# Side-chain replacements in an antibody Fv directed at BH3262

The binder covers a largely helical surface of BH3262, a protein from Halalkalibacterium halodurans. Leucines lie among acidic and polar side chains on this surface, which extends to the N-terminal loop.

Target sequence: MLNNTHKLGLLKDLLQGQDADQYMTLDQARQIDELTLAMMNDPNLSADVQATLESIQSKLEHNTSPFLASDVEQWLSELDHQ

Starting Fv: VH: EVQLVESGGGLVQPKGSLKLSCAASGFTFSLYEMNWVRQAPGKGLEWVARIVTFRGEVATYYADSVKDRFTISRDDSQSMLYLQMNNLKTEDTAMYYCVRPLGYWGDDDDDDYGEYWGQGTLVTVSA VL: DIQMTQSTSSLSASLGDRVTISCRASQDILKLVNWYQQKPDGTVKVLIYYTDVLDSGVPSRFSGSGSGTDYSLTISNLEQEDIATYFCQQYYKPNLTFGGGTKLEIK

Modelled complex:
């Protein structure tokens, strides 16, 4: 079972992989969506992590539109302070 | 209880065609990615195809060995997964498994958790 | 496609031993690797996902580790029921690939 620490690590890895590829597959979009939603339902996460997850969700696409590298850099920095 | 039951295997000649079916039950089929995985006699596991659904869009992915010859499809209203196999080759001889992969990363509902494999259906391609 | 190489195709060990099965990817796969067990009767199940997370009900004598291109599965205190073939599988790219498998036998 993935706990929140594992989920956070996986999310960071997926974001780094997507950023390196500069392409968003439907599978990548689905995994990021499912993972962020699963974490957002946990009342024990900090407000800062919740805000980062909401930002990721708001910019998530389901086609070939990748995240901006600046957004990924910001999110990874925010998640690392946790 | 989650069940996956494959059918449609059999003996077929090279360059022939065959359509495999997988009847799914015990879960909300439309919410899950589905895979085909095969194993040739005495060999290892080989992923064949996957069908991913997200926000009303569908993406399919294929192993290089079957690309342009095999087509994965699904009928969510009947909870059926399919594999259309065309231009079959002797190296396509294998047991074919229907798989619901472990893809939901939460600790949610019990019957929504887990990876499930069917019992397989045998395809033999022989001249 | 990403190649997954298990350099040891067959491994023989005694009950109670610690064994390690290796898997190498042809590129960095960011720990997006699962380990599968196939019993002699053909039954397949996932043991470990995301490099080192045990699936529900998997005994704690199983463990995983690795990063980058190099990953391993370790079985401590080997038991008779551990006779099986073990496969690594990457899911970093949408085209999934398995390693060739490592068959474990008890001598």
């Amino acid at each position: 079972m993935l706990n929140n620490t594992h989920k956070l690590g996986l999310l960071k890895d997926l974001l780094q992989g997507q950023d390196a590829d500069q392409y968003m597959t439907l599978d990548q979009a689905r995994q990021i969506d499912e993972l962020t939603l699963a974490m957002m339902n946990d009342p024990n996460l900090s407000a800062d992590v919740q805000a980062t997850l909401e930002s990721i969700q708001s910019k998530l696409e389901h086609n070939t539109s990748p995240f901006l590298a600046s957004d990924v850099e910001q999110w990874l920095s925010e998640l690392d302070h946790q | 209880e989650v069940q996956l039951v494959e059918s449609g295997g059999g003996l077929v000649q090279p360059k022939g065609s065959l359509k495999l079916s997988c009847a799914a039950s015990g879960f909300t089929f439309s919410l899950y990615e589905m895979n085909w995985v095969r194993q040739a006699p005495g060999k290892g596991l080989e992923w064949v195809a996957r069908i991913v659904t997200f926000r009303g869009e569908v993406a399919t992915y294929y192993a290089d060995s079957v690309k342009d010859r095999f087509t994965i499809s699904r009928d969510d209203s009947q909870s059926m997964l399919y594999l259309q196999m065309n231009n079959l080759k002797t190296e396509d001889t294998a047991m074919y498994y229907c798989v619901r992969p472990l893809g939901y990363w939460g600790d949610d509902d019990d019957d929504d958790y887990g990876e499930y494999w069917g019992q397989g259906t045998l395809v033999t391609v022989s001249a | 496609d990403i190649q997954m190489t298990q350099s040891t195709s067959s491994l023989s060990a005694s009950l109670g031993d610690r064994v390690t099965i290796s898997c190498r990817a042809s590129q960095d796969i960011l720990k997006l690797v699962n380990w599968y067990q196939q019993k002699p009767d053909g039954t397949v199940k996932v043991l470990i996902y995301y490099t080192d997370v045990l699936d529900s009900g998997v005994p704690s004598r199983f463990s995983g580790s690795g990063s980058g291109t190099d990953y391993s599965l370790t079985i401590s205190n080997l038991e008779q029921e551990d006779i099986a073939t073990y496969f690594c599988q990457q899911y970093y790219k949408p085209n999934l690939t398995f390693g060739g498998g490592t068959k474990l036998e008890i001598k």

Binder residues carry the label HC (heavy chain) or LC (light chain), and unlabelled residues belong to the target. Numbering is sequential along each chain. Nothing here was measured in a laboratory: structures and outcomes alike are computed. Each variant is compared with the baseline, the best design up to that point.

## 1. HC Y113E and LC Y49M

Replacing HC Y113 in CDR-H3 with glutamate and framework residue LC Y49 with methionine leaves the modelled interaction about the same. Both new side chains touch M1, but LC M49 loses the tyrosine's contact with L2 and its hydrogen bonds to the backbone of M1 and L2. Those bonds appear dispensable in this setting. The starting design remains the baseline.

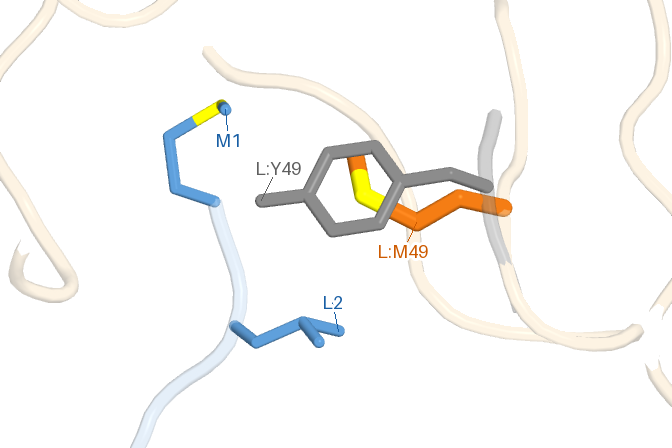
LC Y49M near target M1 and L2, with the old side chain gray, the new one orange and target residues blue. In every panel, a dashed line is a polar contact in that particular model; the text goes by what most predictions agree on, which may be fewer bonds.

## 2. HC F54W and HC Y104L

The variant with HC F54W in CDR-H2 and HC Y104L in CDR-H3 outperforms the baseline in silico. The tryptophan keeps the phenylalanine's contacts with L26, A29, R30, D33 and H62, reaches L60, and adds a hydrogen bond to D33, which its indole NH makes possible. HC L104 only grazes L2, where the tyrosine had no lasting contact. The tryptophan is the likelier contributor, though it is not tested alone. Both replacements are carried forward.

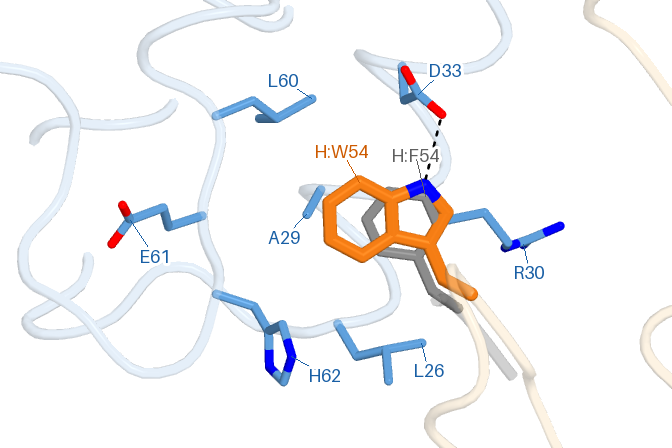
HC F54W with target L26, A29, R30, D33, L60 and H62.

## 3. LC Y50L and LC P94H

With LC Y50L in CDR-L2 and LC P94H in CDR-L3, the Fv is predicted to bind worse. The tyrosine rests against L2 and L10 and hydrogen-bonds to D13 and the L10 backbone, whereas leucine keeps only the L2 contact. LC position 94 is marginal before and after, so the lost tyrosine interactions are the more plausible cause. Neither replacement is kept.

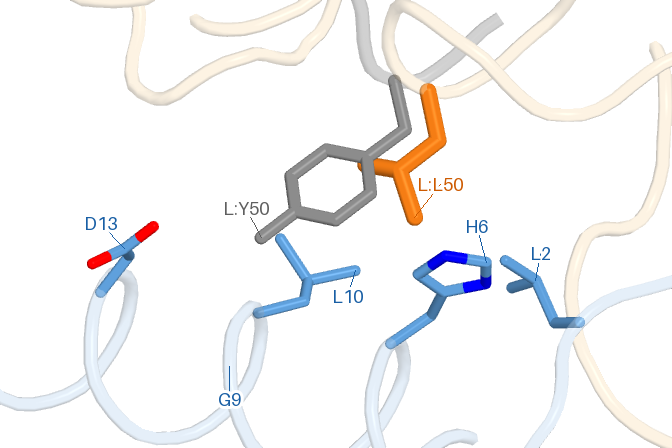
LC Y50L with target L2, G9, L10 and D13.

## 4. HC W54V and HC V58P

Together, HC W54V and HC V58P in CDR-H2 are computed to be strongly unfavorable. The variant cannot be placed reliably on the target, so its contacts are unknown. Valine is probably too small for the tryptophan's broad site, and proline may distort the loop at a position that only brushed L26. The baseline stands.

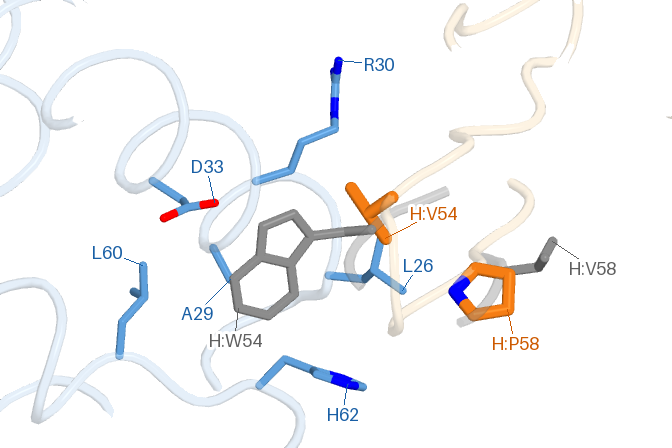
HC W54V and HC V58P, laid onto the earlier design's pose, near target L26, R30 and D33.

## 5. LC L30F

LC L30F, in CDR-L1, makes the modelled interaction stronger. Leucine hardly reaches D13 and G17, while phenylalanine lies against Q16 and G17. Glycine leaves the helix surface exposed, which plausibly suits a flat ring. Nearby, LC Y92 gains contact with D21 and a hydrogen bond to the G17 backbone. This variant becomes the baseline.

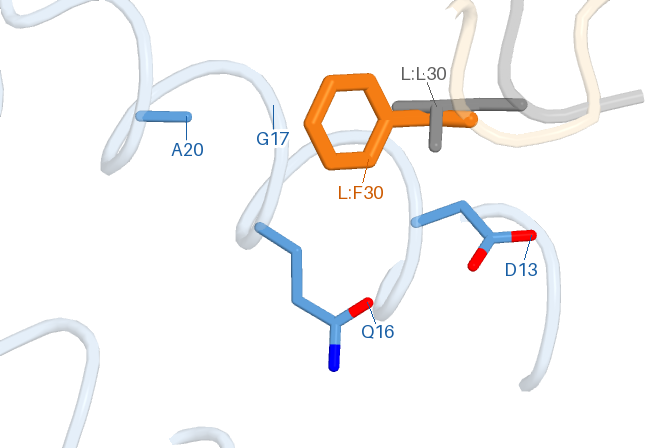
LC L30F with target D13, Q16, G17 and A20.

## 6. HC G103N

HC G103N, in CDR-H3, has no clear effect on predicted binding. Neither glycine nor asparagine makes lasting contact with the target. Neighboring contacts shift, as HC W105 gains a hydrogen bond to E34 and HC L104 leaves Q31. The glycine stays.

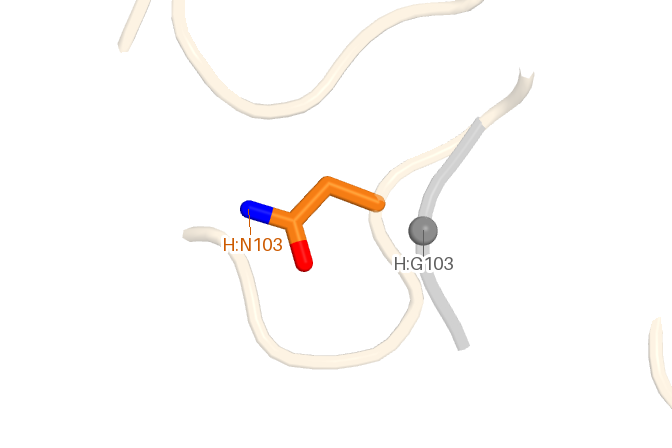
HC G103N, with no target residue close enough to be drawn.

## 7. LC F30Y and LC Y92L

Combining LC F30Y with LC Y92L in CDR-L3 gives a variant that underperforms in silico. LC Y30 preserves the ring's contacts with Q16 and G17. LC L92 still touches G17 but loses contact with D21, along with the hydrogen bonds to D21 and the G17 backbone. Leaving that aspartate without its polar partner may explain the result. Both replacements are dropped.

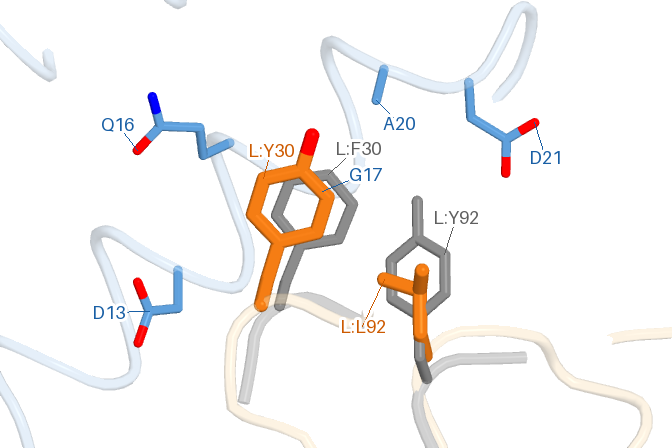
LC F30Y and LC Y92L with target Q16, G17 and D21.

## 8. HC D108E, LC K31R and LC Y92K

The combination of HC D108E in CDR-H3, LC K31R in CDR-L1 and LC Y92K is computed to be favorable. LC K92 keeps the G17 contact and trades the tyrosine's hydrogen bonds for a salt bridge with D21, an interaction leucine cannot offer. The longer HC E108 settles against M1, while LC R31, like the lysine before it, only skims D13. LC F30 also reaches A20, and LC L32 meets L14. The salt bridge is a plausible but unisolated cause, and all three replacements enter the baseline.

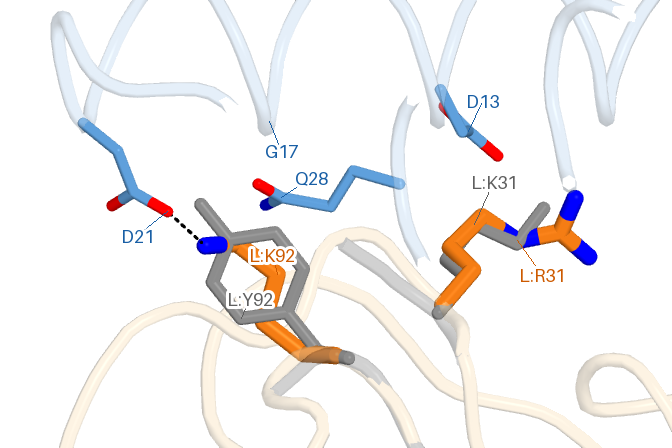
LC Y92K and LC K31R with target D13, G17 and D21.

## 9. HC Y113Q

After HC Y113Q, the Fv performs about as well as the baseline in silico. Glutamine gives up the tyrosine's contact with M1 and finds no other partner. As in variant 1, an aromatic ring seems unnecessary here. The baseline is unchanged.

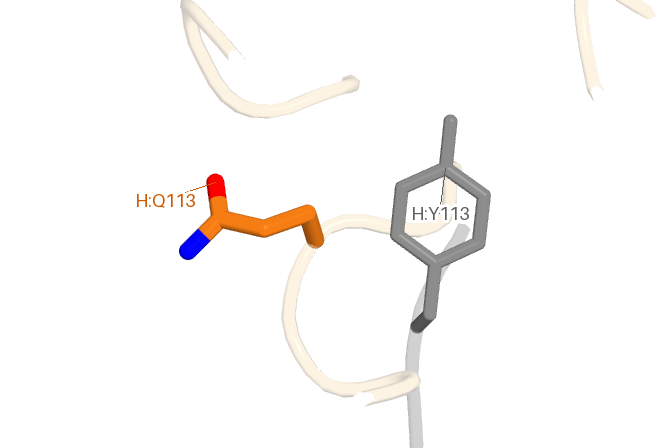
HC Y113Q, with the old binder laid onto the new pose and no target residue close enough to be drawn.

## 10. HC E108D, LC F30L and LC Y50F

When HC E108D and LC F30L restore two starting residues alongside LC Y50F, the modelled interaction gets much weaker. HC D108 still touches M1, but LC L30 loses Q16, G17 and A20. Lacking a hydroxyl, LC F50 contacts L2 and L10 without the hydrogen bonds to D13 and the backbone of G9 and L10. Both LC changes probably contribute, and the variant is discarded.

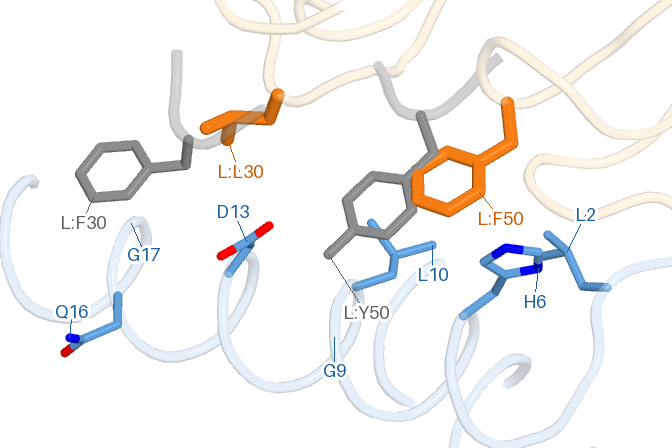
LC Y50F and LC F30L with target G9, L10, D13, Q16 and G17.

## 11. HC W54V and HC L104H

A variant carrying HC W54V and HC L104H is predicted to bind far worse. Valine reaches L26 and R30 but loses A29 and D33, including the hydrogen bond. Histidine abandons the contacts that HC L104 makes with L10 and Q31 in this baseline. The echo of variant 4 suggests that HC position 54 needs bulk, although valine is never tested alone. Neither change is retained.

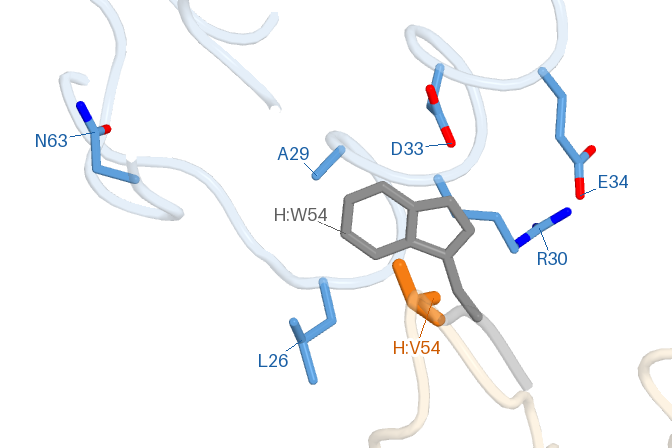
HC W54V with target L26, A29, R30 and D33.

## 12. HC R55L and LC S56H

HC R55L in CDR-H2, paired with LC S56H in CDR-L2, is computed to be roughly neutral. Leucine forfeits the arginine's salt bridge with D33 and merely brushes H62, while LC position 56 stays clear of the target. The bridge apparently contributes little, perhaps because HC W54 also engages D33. The baseline holds.

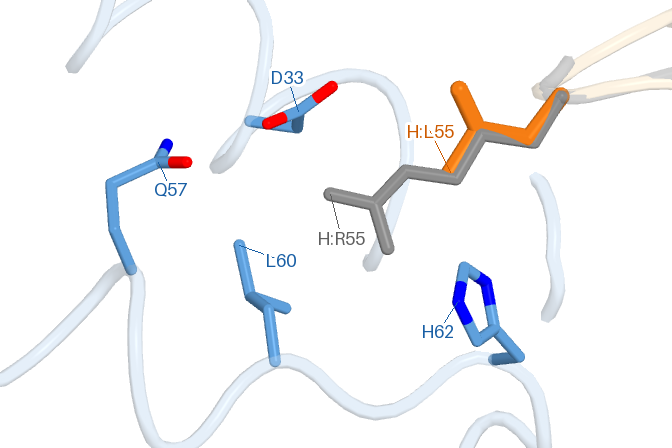
HC R55L with target D33, L60 and H62.

## 13. HC R50G and LC Y91W

With HC R50G in CDR-H2 and LC Y91W in CDR-L3, the Fv is predicted to bind better. Glycine removes a salt bridge with D27, but also a positive charge close to R30. Where tyrosine scarcely met Q31, the larger LC W91 lies against both Q31 and L10. HC V52 also moves onto D27, and HC W105 gains L10. Reduced repulsion, fuller coverage of L10 or both could be responsible. The pair is carried forward.

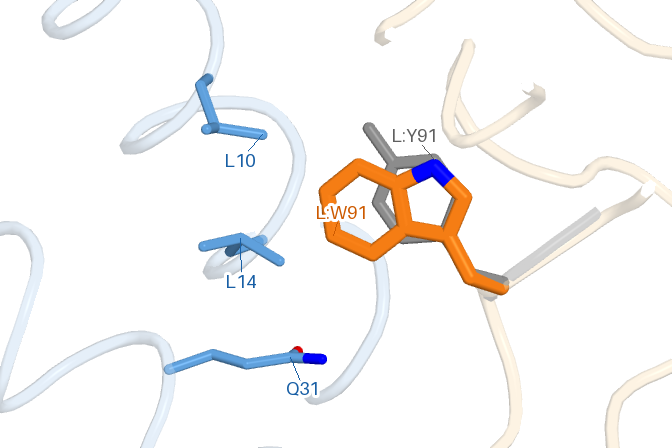
LC Y91W with target L10, L14 and Q31.

## 14. LC F30K

LC F30K underperforms the baseline by a wide margin in silico. Lysine keeps Q16 and G17 and reaches D13, though without a salt bridge. It loses A20, and HC W105 loses L10. These shifts alone hardly explain so large an effect, but a flexible, charged chain probably covers the helix less well than a ring. Phenylalanine stays.

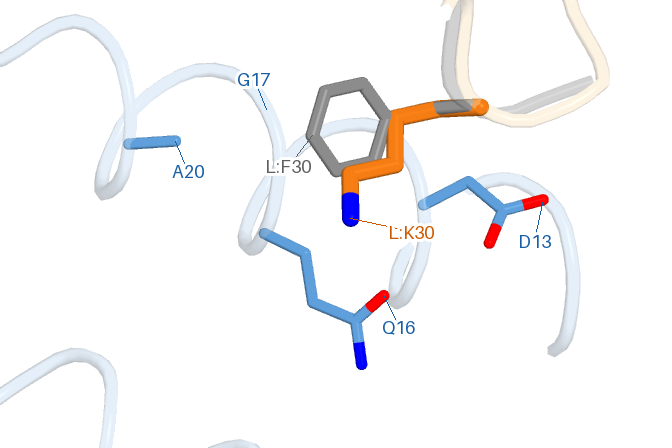
LC F30K with target D13, Q16, G17 and A20.

## 15. LC Y49E and LC Y50M

The adjacent replacements LC Y49E and LC Y50M weaken the modelled interaction. Glutamate loses the tyrosine's hold on M1 and L2. Methionine touches L2 and L10 but lacks the hydrogen bonds to D13 and the backbone of G9 and L10, and HC W105 also leaves L10 and L35. Since variant 1 tolerates losing LC Y49, the loss of LC Y50 is the likelier cause, though the new charge may also matter. Both tyrosines remain.

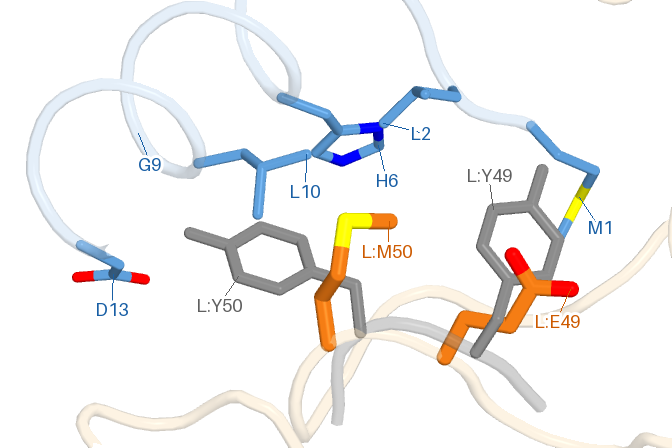
LC Y50M and LC Y49E with target M1, L2, G9, L10 and D13.

## What the predictions favor on this surface

Variant 13 is the best overall. It has a confidently modelled interface and is predicted to bind far better than the starting Fv. It carries HC R50G, F54W, Y104L and D108E, and LC L30F, K31R, Y91W and Y92K.

Final Fv: VH: EVQLVESGGGLVQPKGSLKLSCAASGFTFSLYEMNWVRQAPGKGLEWVAGIVTWRGEVATYYADSVKDRFTISRDDSQSMLYLQMNNLKTEDTAMYYCVRPLGLWGDEDDDDYGEYWGQGTLVTVSA VL: DIQMTQSTSSLSASLGDRVTISCRASQDIFRLVNWYQQKPDGTVKVLIYYTDVLDSGVPSRFSGSGSGTDYSLTISNLEQEDIATYFCQQWKKPNLTFGGGTKLEIK

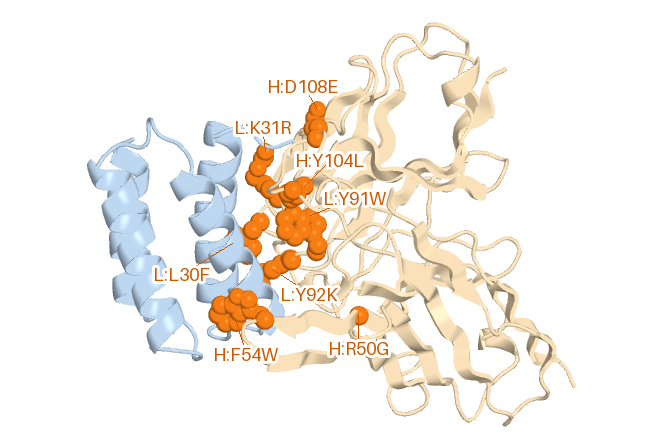
The final complex, with the target pale blue, the binder pale orange and side chains that differ from the start as orange spheres.

The predictions favor aromatic side chains laid against the target's helices, supported by well-placed polar groups. The clearest case is phenylalanine at LC position 30, over Q16, G17 and A20, which single replacements show is preferred to leucine and lysine.

Combined replacements suggest further preferences. HC position 54 suits a tryptophan that spans L26, A29 and R30 and hydrogen-bonds to D33. LC position 50 suits a tyrosine bonded to D13 and the neighboring backbone. LC position 92 suits a polar partner for D21, such as lysine. LC W91 covers L10 and Q31, with the unvaried HC W105 also on L10, in a design that does without HC R50.

HC positions 55, 103 and 113 tolerate the changes tried, so not every contact or salt bridge matters. The predictions argue against shrinking HC W54, removing the ring at LC position 30, or putting nonpolar side chains in place of the hydrogen-bonding or charged residues at LC positions 50 and 92.